Designing a minibinder against profilin-3

The target was profilin-3 from Dictyostelium discoideum: MTWQAYIDTNLIGSGFISAQILSSADGSSWANSNGFSVSATEAQHILSCFKDSNKASAMGITINNVKNFVLKADDKSIYAKKDAGGVVLVKTNQTILVAVYNSNLQPGAAANACEALGDYLREQGF

The starting design was a helical minibinder of 81 residues: GLSRKEVDKLLDEIIDKYLTKNGLKNYAKEEGSEIEKAVREFMEEFAEFMFGDYPEEKLEEALKRIEKKAKELVKLIEKEQ

Computed backbone of the complex, before any changes:
């Protein structure tokens, strides 16, 4: 299965409105949903937040200039909310999953779907 | 009962009122205090409610419990000053 197929099937297919898979090493893009990409600055901030989760809590997570309030952050997951939507970030050994949801997908369902893909990628060695 | 969108809106109001305007989020930053520990445990519980699996019939009761805990923490912080 290609990286684009994970975007299209596992993330967009679960109800996320936008998604991107980044390299956990340097924040470069491996795949993205049509028309969606975080900026280089936003990608580097995301990487730094997985290295220091206090930074995520203090500064929030900004996706395409929209700041999301962080409710949970550790070395593997960051869950954030903006109004009725938000973003779920999941880090594996080689990837960071960036998955944006809106009011049509509950935060709990969003977290479950993104974590399930992260677990699957870890099982595949990524 | 409440729809999923109504629950989400009420959770946003709790975030705005207690975590930002009353500053509970900031108290989780000071290491080693009893207040820091209590606020950090609240933040973890709130996140579990927000992002966890709750039976829909229990959501309104859980929202009331979460808001009550937030109010109690604000009062505790005010007394400990």

The site on the target lay across strands bearing the hydrophobic side chains Phe69, Leu71 and Tyr79, along with Lys72 and Lys81. Helices contributed Asn54, Ser57, Ala58, Pro107 and Ala111, and loops added Asp83, Ala84 and Gln106.

All structures and binding effects described here were predicted by computation, not measured. In each round a script mutated the incumbent, the best binder so far, and the result was compared with it.

Round 1 combined Arg4→Ala, Asp12→Glu and Phe51→Tyr. Arg4 had rested against target Gln106, Asp12 had formed a salt bridge with target Lys81, and Phe51, in helix 3, had covered target Leu71, Tyr79 and Pro107. Predicted affinity was about the same, and the incumbent stayed. Tyr51 kept those partners, suggesting room for a hydroxyl on the ring. Glu12 traded the salt bridge for a hydrogen bond to the backbone of target Ala84 and came near the like charge of target Asp83.

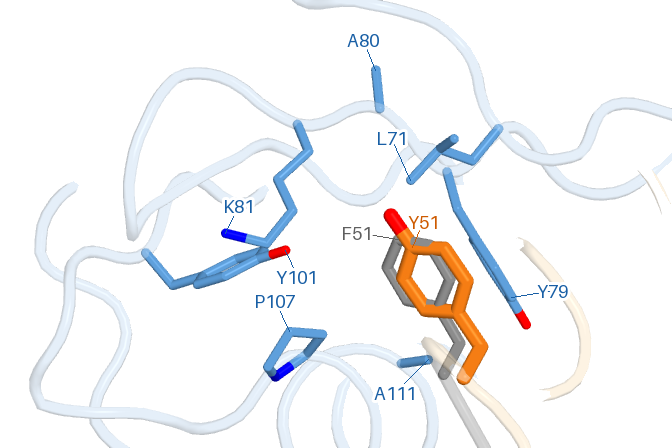
Phe51→Tyr, with the old side chain in gray, the new one in orange, and target residues including Leu71, Tyr79 and Pro107 in blue. The close-ups each come from a single predicted structure, whose polar contacts are dashed; some don't hold up in repeat predictions, and the text doesn't count them.

Round 2 brought Asp8→Asn, Thr20→Ile and Asp53→Lys. In helix 1, Asp8 had grazed target Pro107 and Thr20 had lain against target Phe69; loop residue Asp53 had no lasting contact. Predicted affinity was far higher, and this design became the incumbent. Asn8 hydrogen-bonded to target Gln106, Ile20 stayed on Phe69, and Lys53 remained free. A neutral amide and a more hydrophobic partner for the ring may both have helped, although their effects were not separated.

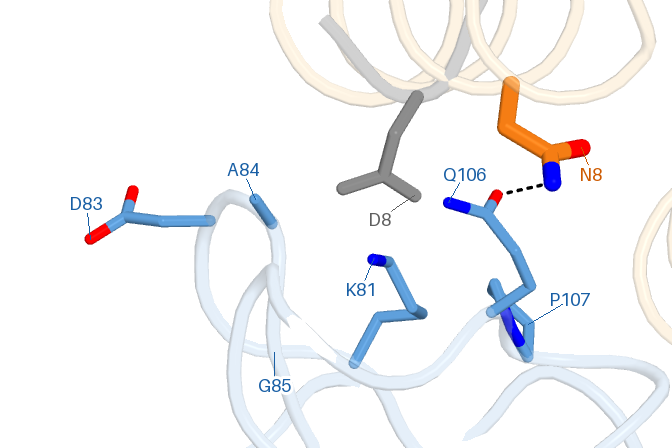
Asp8→Asn beside target Lys81, Asp83, Gln106 and Pro107.

Round 3 tried Arg4→Asn, Lys5→His and Phe51→Trp. Lys5 had touched target Gln106, as Arg4 had faintly, while Phe51 had nestled among target Leu71, Tyr79, Lys81, Pro107 and Ala111. The variant had far lower predicted affinity and was discarded. It could not be placed reliably on the target, so crowding by the larger indole is only a possibility.

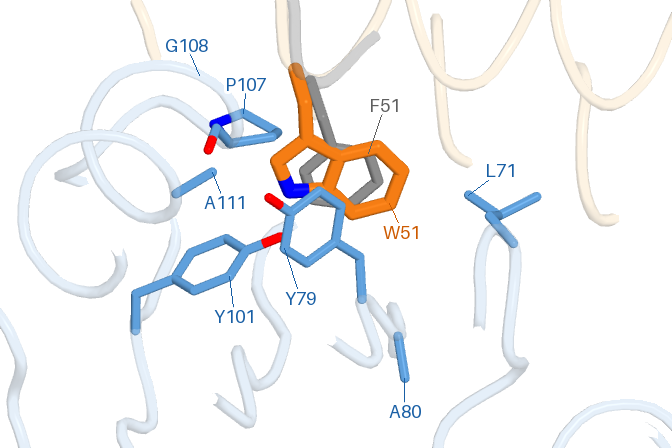
Phe51→Trp among target Leu71, Tyr79, Pro107 and Ala111.

Round 4 paired Met43→Gly with Phe51→Met, both in helix 3. Met43 had leaned on target Phe69, and Phe51 had filled the target pocket around Tyr79. Predicted affinity came out far lower, leaving the incumbent in place. No dependable binding mode emerged. Glycine may have loosened the helix, and flexible methionine may have been a poor substitute for a flat ring.

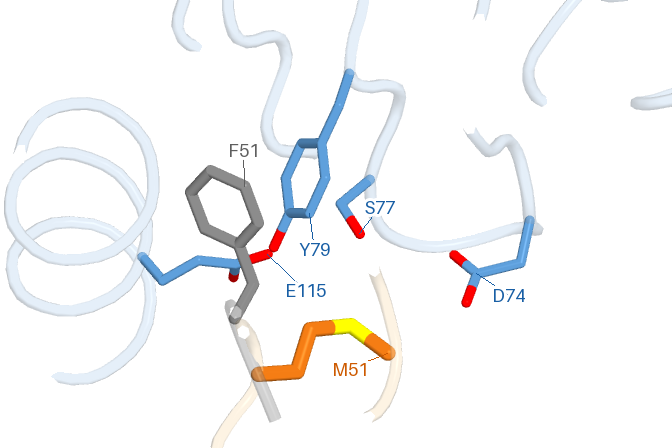
Phe51→Met, with the old binder laid onto the new pose, near target Asp74, Ser77, Tyr79 and Glu115.

In round 5, Lys29→Glu in helix 2 and Phe49→Leu in helix 3 replaced residues with no persistent target contact. Predicted affinity was higher, and both mutations were carried forward. Glu29 now met target Ala58, and binder Met43 reached target Leu71. Leu49 stayed off the interface, so any effect it had was probably indirect.

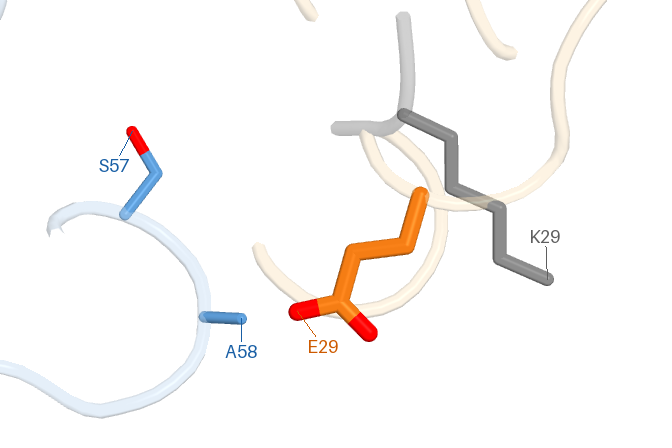
Lys29→Glu beside target Ser57 and Ala58.

Round 6 introduced Glu30→Leu, Glu34→Asp and Ala47→Val. Only Ala47, in helix 3, had steadily touched the target, at Leu71. With predicted affinity far lower, the set was dropped. Val47 reached target Lys72 as well as Leu71, but the binder shifted and its Asn8 hydrogen-bonded to target Lys81 instead of Gln106. This round alone could not show which mutation moved it.

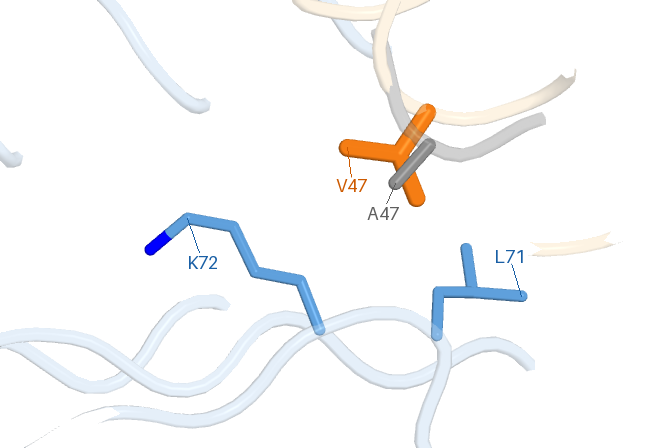
Ala47→Val beside target Leu71 and Lys72.

Round 7 made Glu48→Asp in helix 3 and Glu72→Lys in helix 4, where neither glutamate had engaged the target. Predicted affinity was lower, and the incumbent held. Asp48 formed a salt bridge with target Lys72, but binder Ile15, Ile20 and Met43 lost their respective contacts with target Lys81, Phe69 and Leu71. The new ion pair apparently did not repay the lost packing.

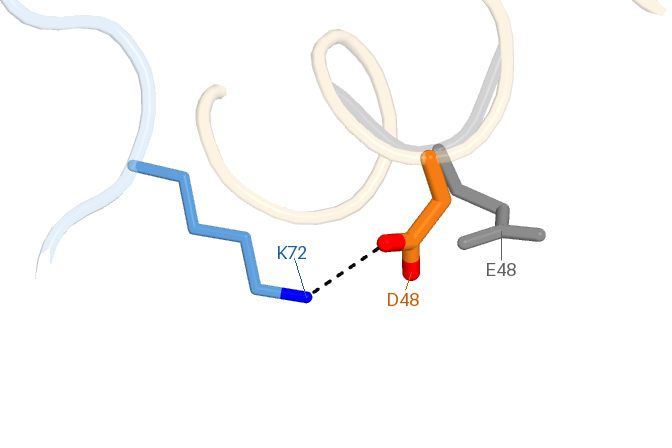
Glu48→Asp beside target Lys72.

Round 8 tested Phe46→Met and Lys53→Asn. Phe46, in helix 3, had pressed on target Leu71, and Lys53 had brushed target Asn112. Predicted affinity was essentially unchanged, so neither was kept. Met46 still met Leu71, and Asn53 hydrogen-bonded to Asn112. Such gains may have been offset by losses elsewhere, including binder Ile20 leaving target Phe69.

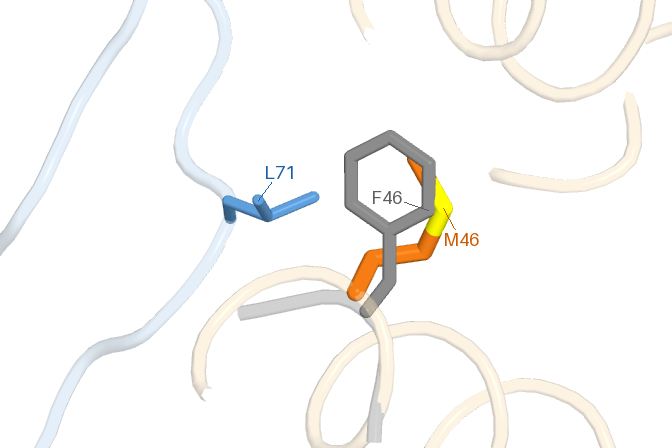
Phe46→Met beside target Leu71.

Round 9 joined Glu31→Gln to Phe51→Ile. Loop residue Glu31 had only skimmed target Asn54, whereas Phe51 had occupied its pocket. The result was far lower predicted affinity, and the incumbent remained. Ile51 retained only target Tyr79, the binder moved, and its Asp12 lost the salt bridge to target Lys81. A shorter, branched side chain probably could not span the pocket as the ring had.

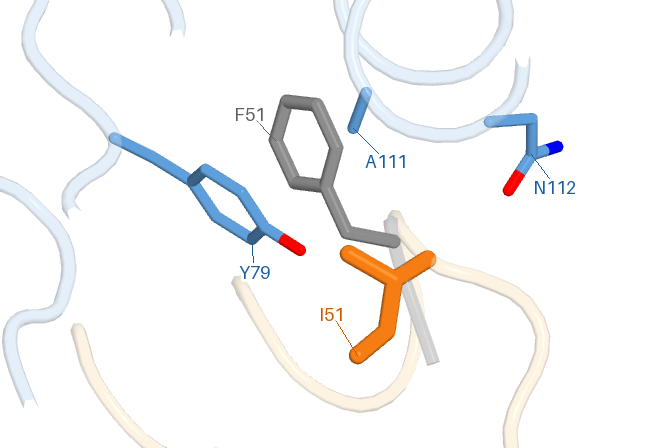
Phe51→Ile, with the old binder laid onto the new pose, near target Tyr79, Ala111 and Asn112.

Round 10 combined Asp16→Glu, Glu34→Asp and Ala47→Val. Neither acidic residue had a regular target partner, and Ala47 had sat against target Leu71. Predicted affinity was slightly higher, making this the incumbent. Val47 again touched target Leu71 and Lys72, while Glu16 and Asp34 stayed clear. Round 6 had shared two of these mutations, so its loss most likely involved Glu30→Leu, although that loop position made no steady target contact.

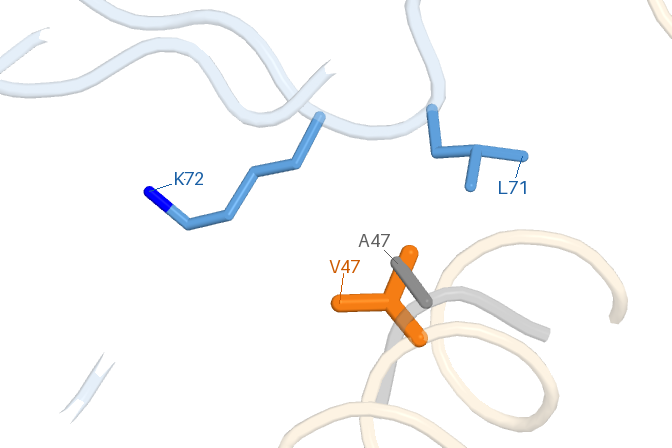
Ala47→Val with target Leu71 and Lys72.

Round 11 applied Asn8→Lys and Val47→Asp. Asn8 had hydrogen-bonded to target Gln106, and Val47 had lain across target Leu71 and Lys72. Predicted affinity was far lower, and both were rejected. The binder's placement was too uncertain to assign contacts. A carboxylate against leucine would plausibly be costly, as would losing the amide at position 8.

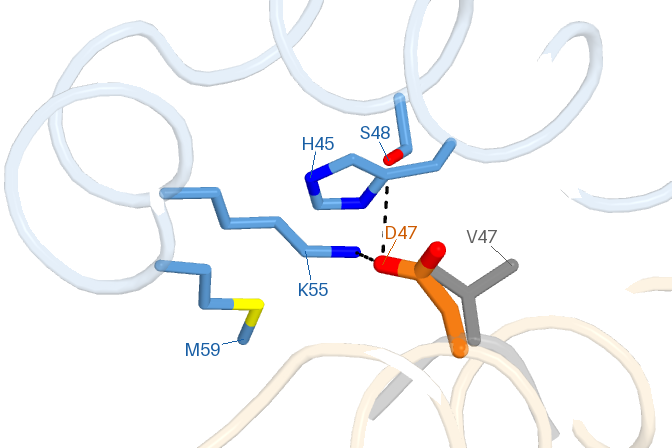
Val47→Asp, with the old binder laid onto the new pose, near target His45, Ser48, Lys55 and Met59.

In round 12, Ile20→Ala and Val47→Met altered residues that had touched target Phe69 and the target pair Leu71 and Lys72, respectively. Lower predicted affinity left the incumbent standing. Both new residues kept those partners, but binder Lys5 and Asn8 let go of target Gln106. Alanine may have covered less of the ring, or the longer methionine may have nudged the helices.

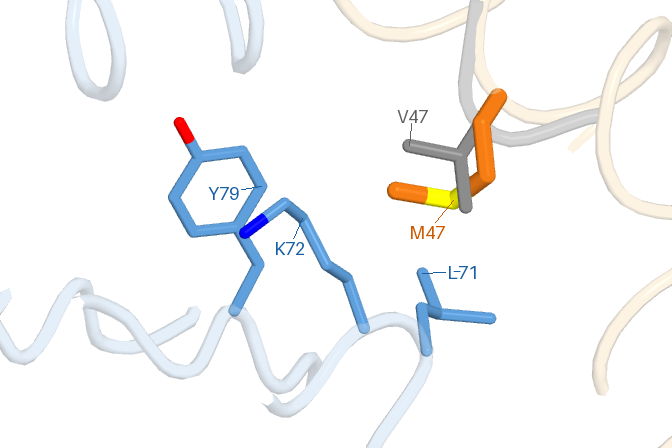
Val47→Met beside target Leu71, Lys72 and Tyr79.

Round 13 paired Arg4→Asn with Met50→Val. Arg4 had scarcely reached target Gln106, and Met50, in helix 3, had stretched over target Lys81 and Pro107. Predicted affinity proved far lower, and the pair was set aside. Asn4 hydrogen-bonded to Gln106 in place of Asn8. Val50 touched target Leu71 and Pro107 but not Lys81, which also lost its salt bridge to binder Asp12. Methionine's reach may have helped position that lysine.

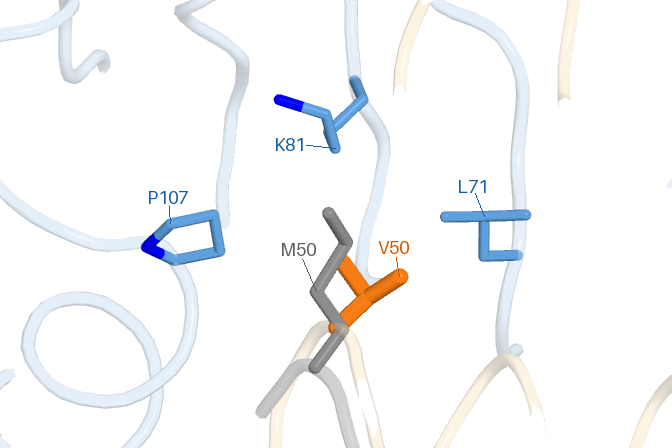
Met50→Val among target Leu71, Lys81 and Pro107.

Round 14 tried Asn8→Lys, Lys25→Tyr and Met50→Phe. Lys25, in helix 2, had hydrogen-bonded to the target backbone at Ser57 and Val70 and to the Ser57 side chain, while lying on target Phe69. Asn8 had held target Gln106, and Met50 target Lys81 and Pro107. The incumbent survived, as predicted affinity was far lower. No trustworthy pose was found, though tyrosine seems unlikely to reproduce the bonds of lysine's ammonium group.

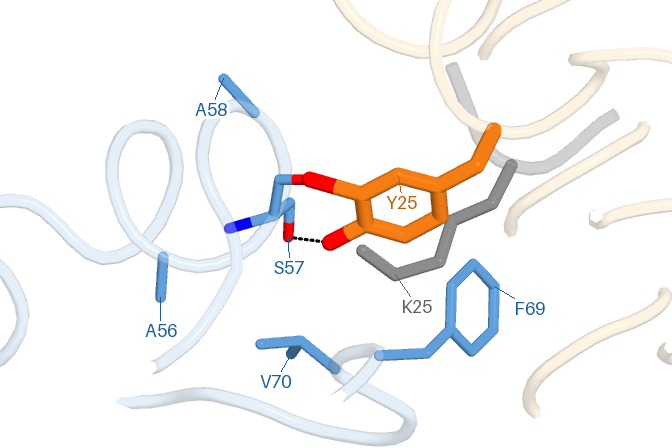
Lys25→Tyr, with the old binder laid onto the new pose, near target Ser57, Phe69 and Val70.

Round 15 brought Asn8→Lys, Ser33→Asn and Ile35→Asp. Only Asn8 had a steady target partner, Gln106. Predicted affinity was far lower, and nothing was retained. Lys8 merely grazed target Gln106 and Pro107, and the other two stayed off the interface. The lost hydrogen bond may have mattered, but aspartate could also have destabilized helix 3.

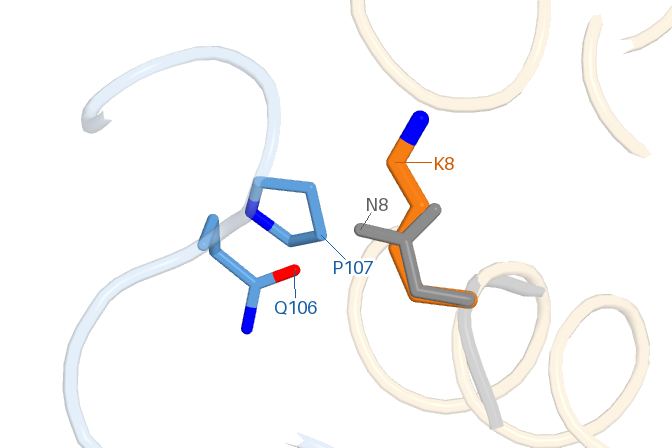
Asn8→Lys beside target Gln106 and Pro107.

Round 16 changed helix 3 through Met43→Leu, Phe46→Thr and Phe51→Ile. All three old residues had converged on target Leu71. This design had far lower predicted affinity and was dropped. In a shifted pose, Leu43 met target Phe69, Thr46 lost contact, and Ile51 offered only a backbone hydrogen bond to target Asn112. Removing both rings probably dismantled the hydrophobic center of the interface.

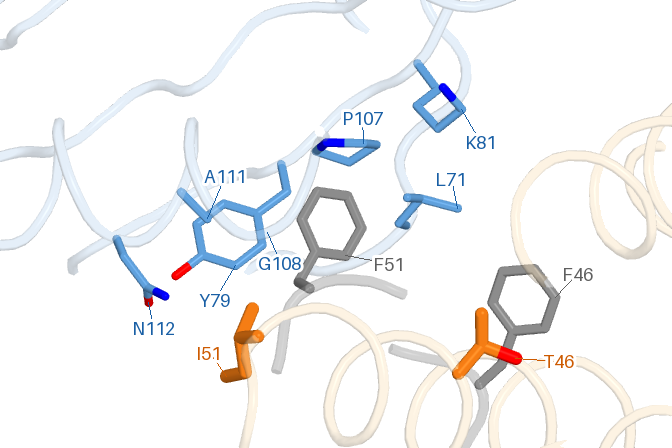
Phe51→Ile and Phe46→Thr with target Leu71, Tyr79, Pro107 and Asn112.

Round 17 tested Ile20→Met, Glu29→Leu and Phe46→Met. Ile20 had rested on target Phe69 and Phe46 on target Leu71, while Glu29 had lightly touched target Asn54, Ser57 and Ala58. Predicted affinity was far lower, so the incumbent stayed. Leu29 settled against Ala58, but both methionines hardly reached their partners. Since Met46 had been tolerated in round 8, the other mutations or the combination were likelier causes.

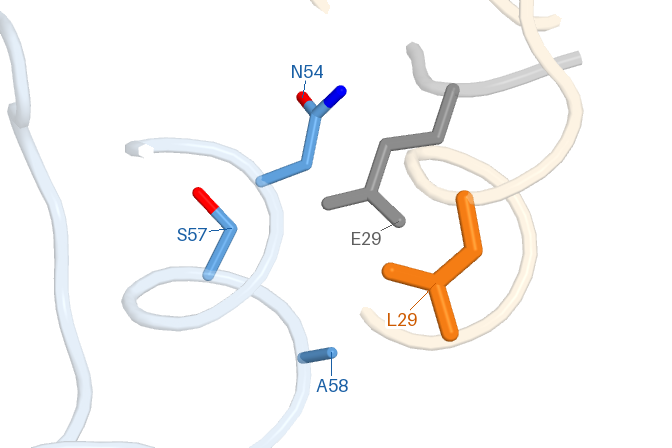
Glu29→Leu beside target Asn54, Ser57 and Ala58.

Round 18 combined Asn8→Lys, Leu19→Phe and Met50→Phe. Asn8 had bonded to target Gln106, Leu19 had touched target Phe69, and Met50 had spanned target Lys81 and Pro107. Far lower predicted affinity ruled the set out. Phe50 kept those contacts and added target Leu71, but Lys8 moved to Pro107 and Phe19 left the target. The losses along helix 1 may have outweighed any gain.

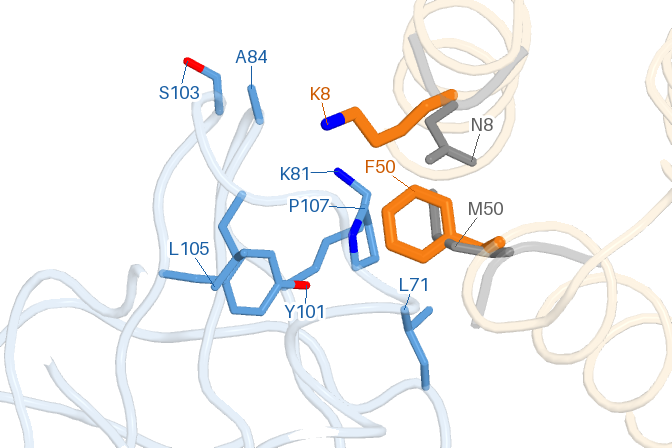
Met50→Phe and Asn8→Lys with target Leu71, Lys81, Ala84 and Pro107.

The best design overall came from round 10, with far higher predicted affinity than the start and a confidently modelled interface. It carried Asp8→Asn, Asp16→Glu, Thr20→Ile, Lys29→Glu, Glu34→Asp, Ala47→Val, Phe49→Leu and Asp53→Lys.

Its sequence was: GLSRKEVNKLLDEIIEKYLIKNGLKNYAEEEGSDIEKAVREFMEEFVELMFGKYPEEKLEEALKRIEKKAKELVKLIEKEQ

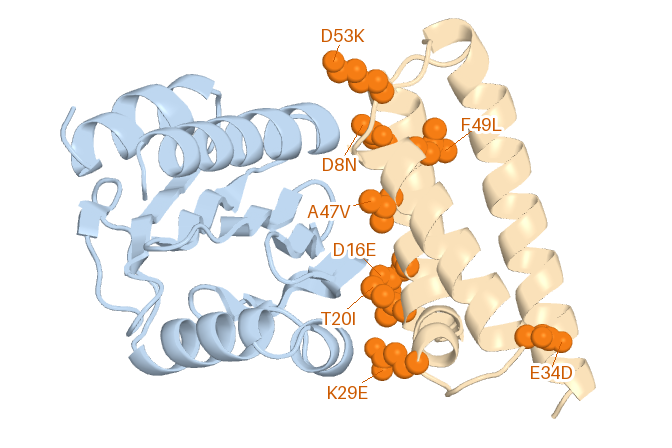
The whole final complex, with the target pale blue, the binder pale orange and side chains that differ from the start as orange spheres.

Against this target, the predictions favored a hydrophobic center edged with polar contacts. Binder position 51 suited a single six-membered aromatic ring among target Leu71, Tyr79 and Pro107, with phenylalanine retained and tyrosine apparently tolerated. Binder Met43, Phe46 and Val47 surrounded target Leu71, the long Met50 reached target Lys81 and Pro107, and the aliphatic Ile15, Leu19 and Ile20 covered target Phe69. At the edges, the favored binder offered the neutral amide of Asn8 to target Gln106, the carboxylate of Asp12 to target Lys81, and the ammonium of Lys25 to target Ser57 and Val70.

The predictions disfavored binders carrying tryptophan, methionine or isoleucine at 51, lysine at 8, valine or phenylalanine at 50, aspartate or methionine at 47, alanine or methionine at 20, or leucine at 30. Each came with other mutations, so these warnings are inferences. More broadly, the predictions favored preserving the packing around target Phe69 and Leu71 over trading it for a new peripheral salt bridge or hydrogen bond.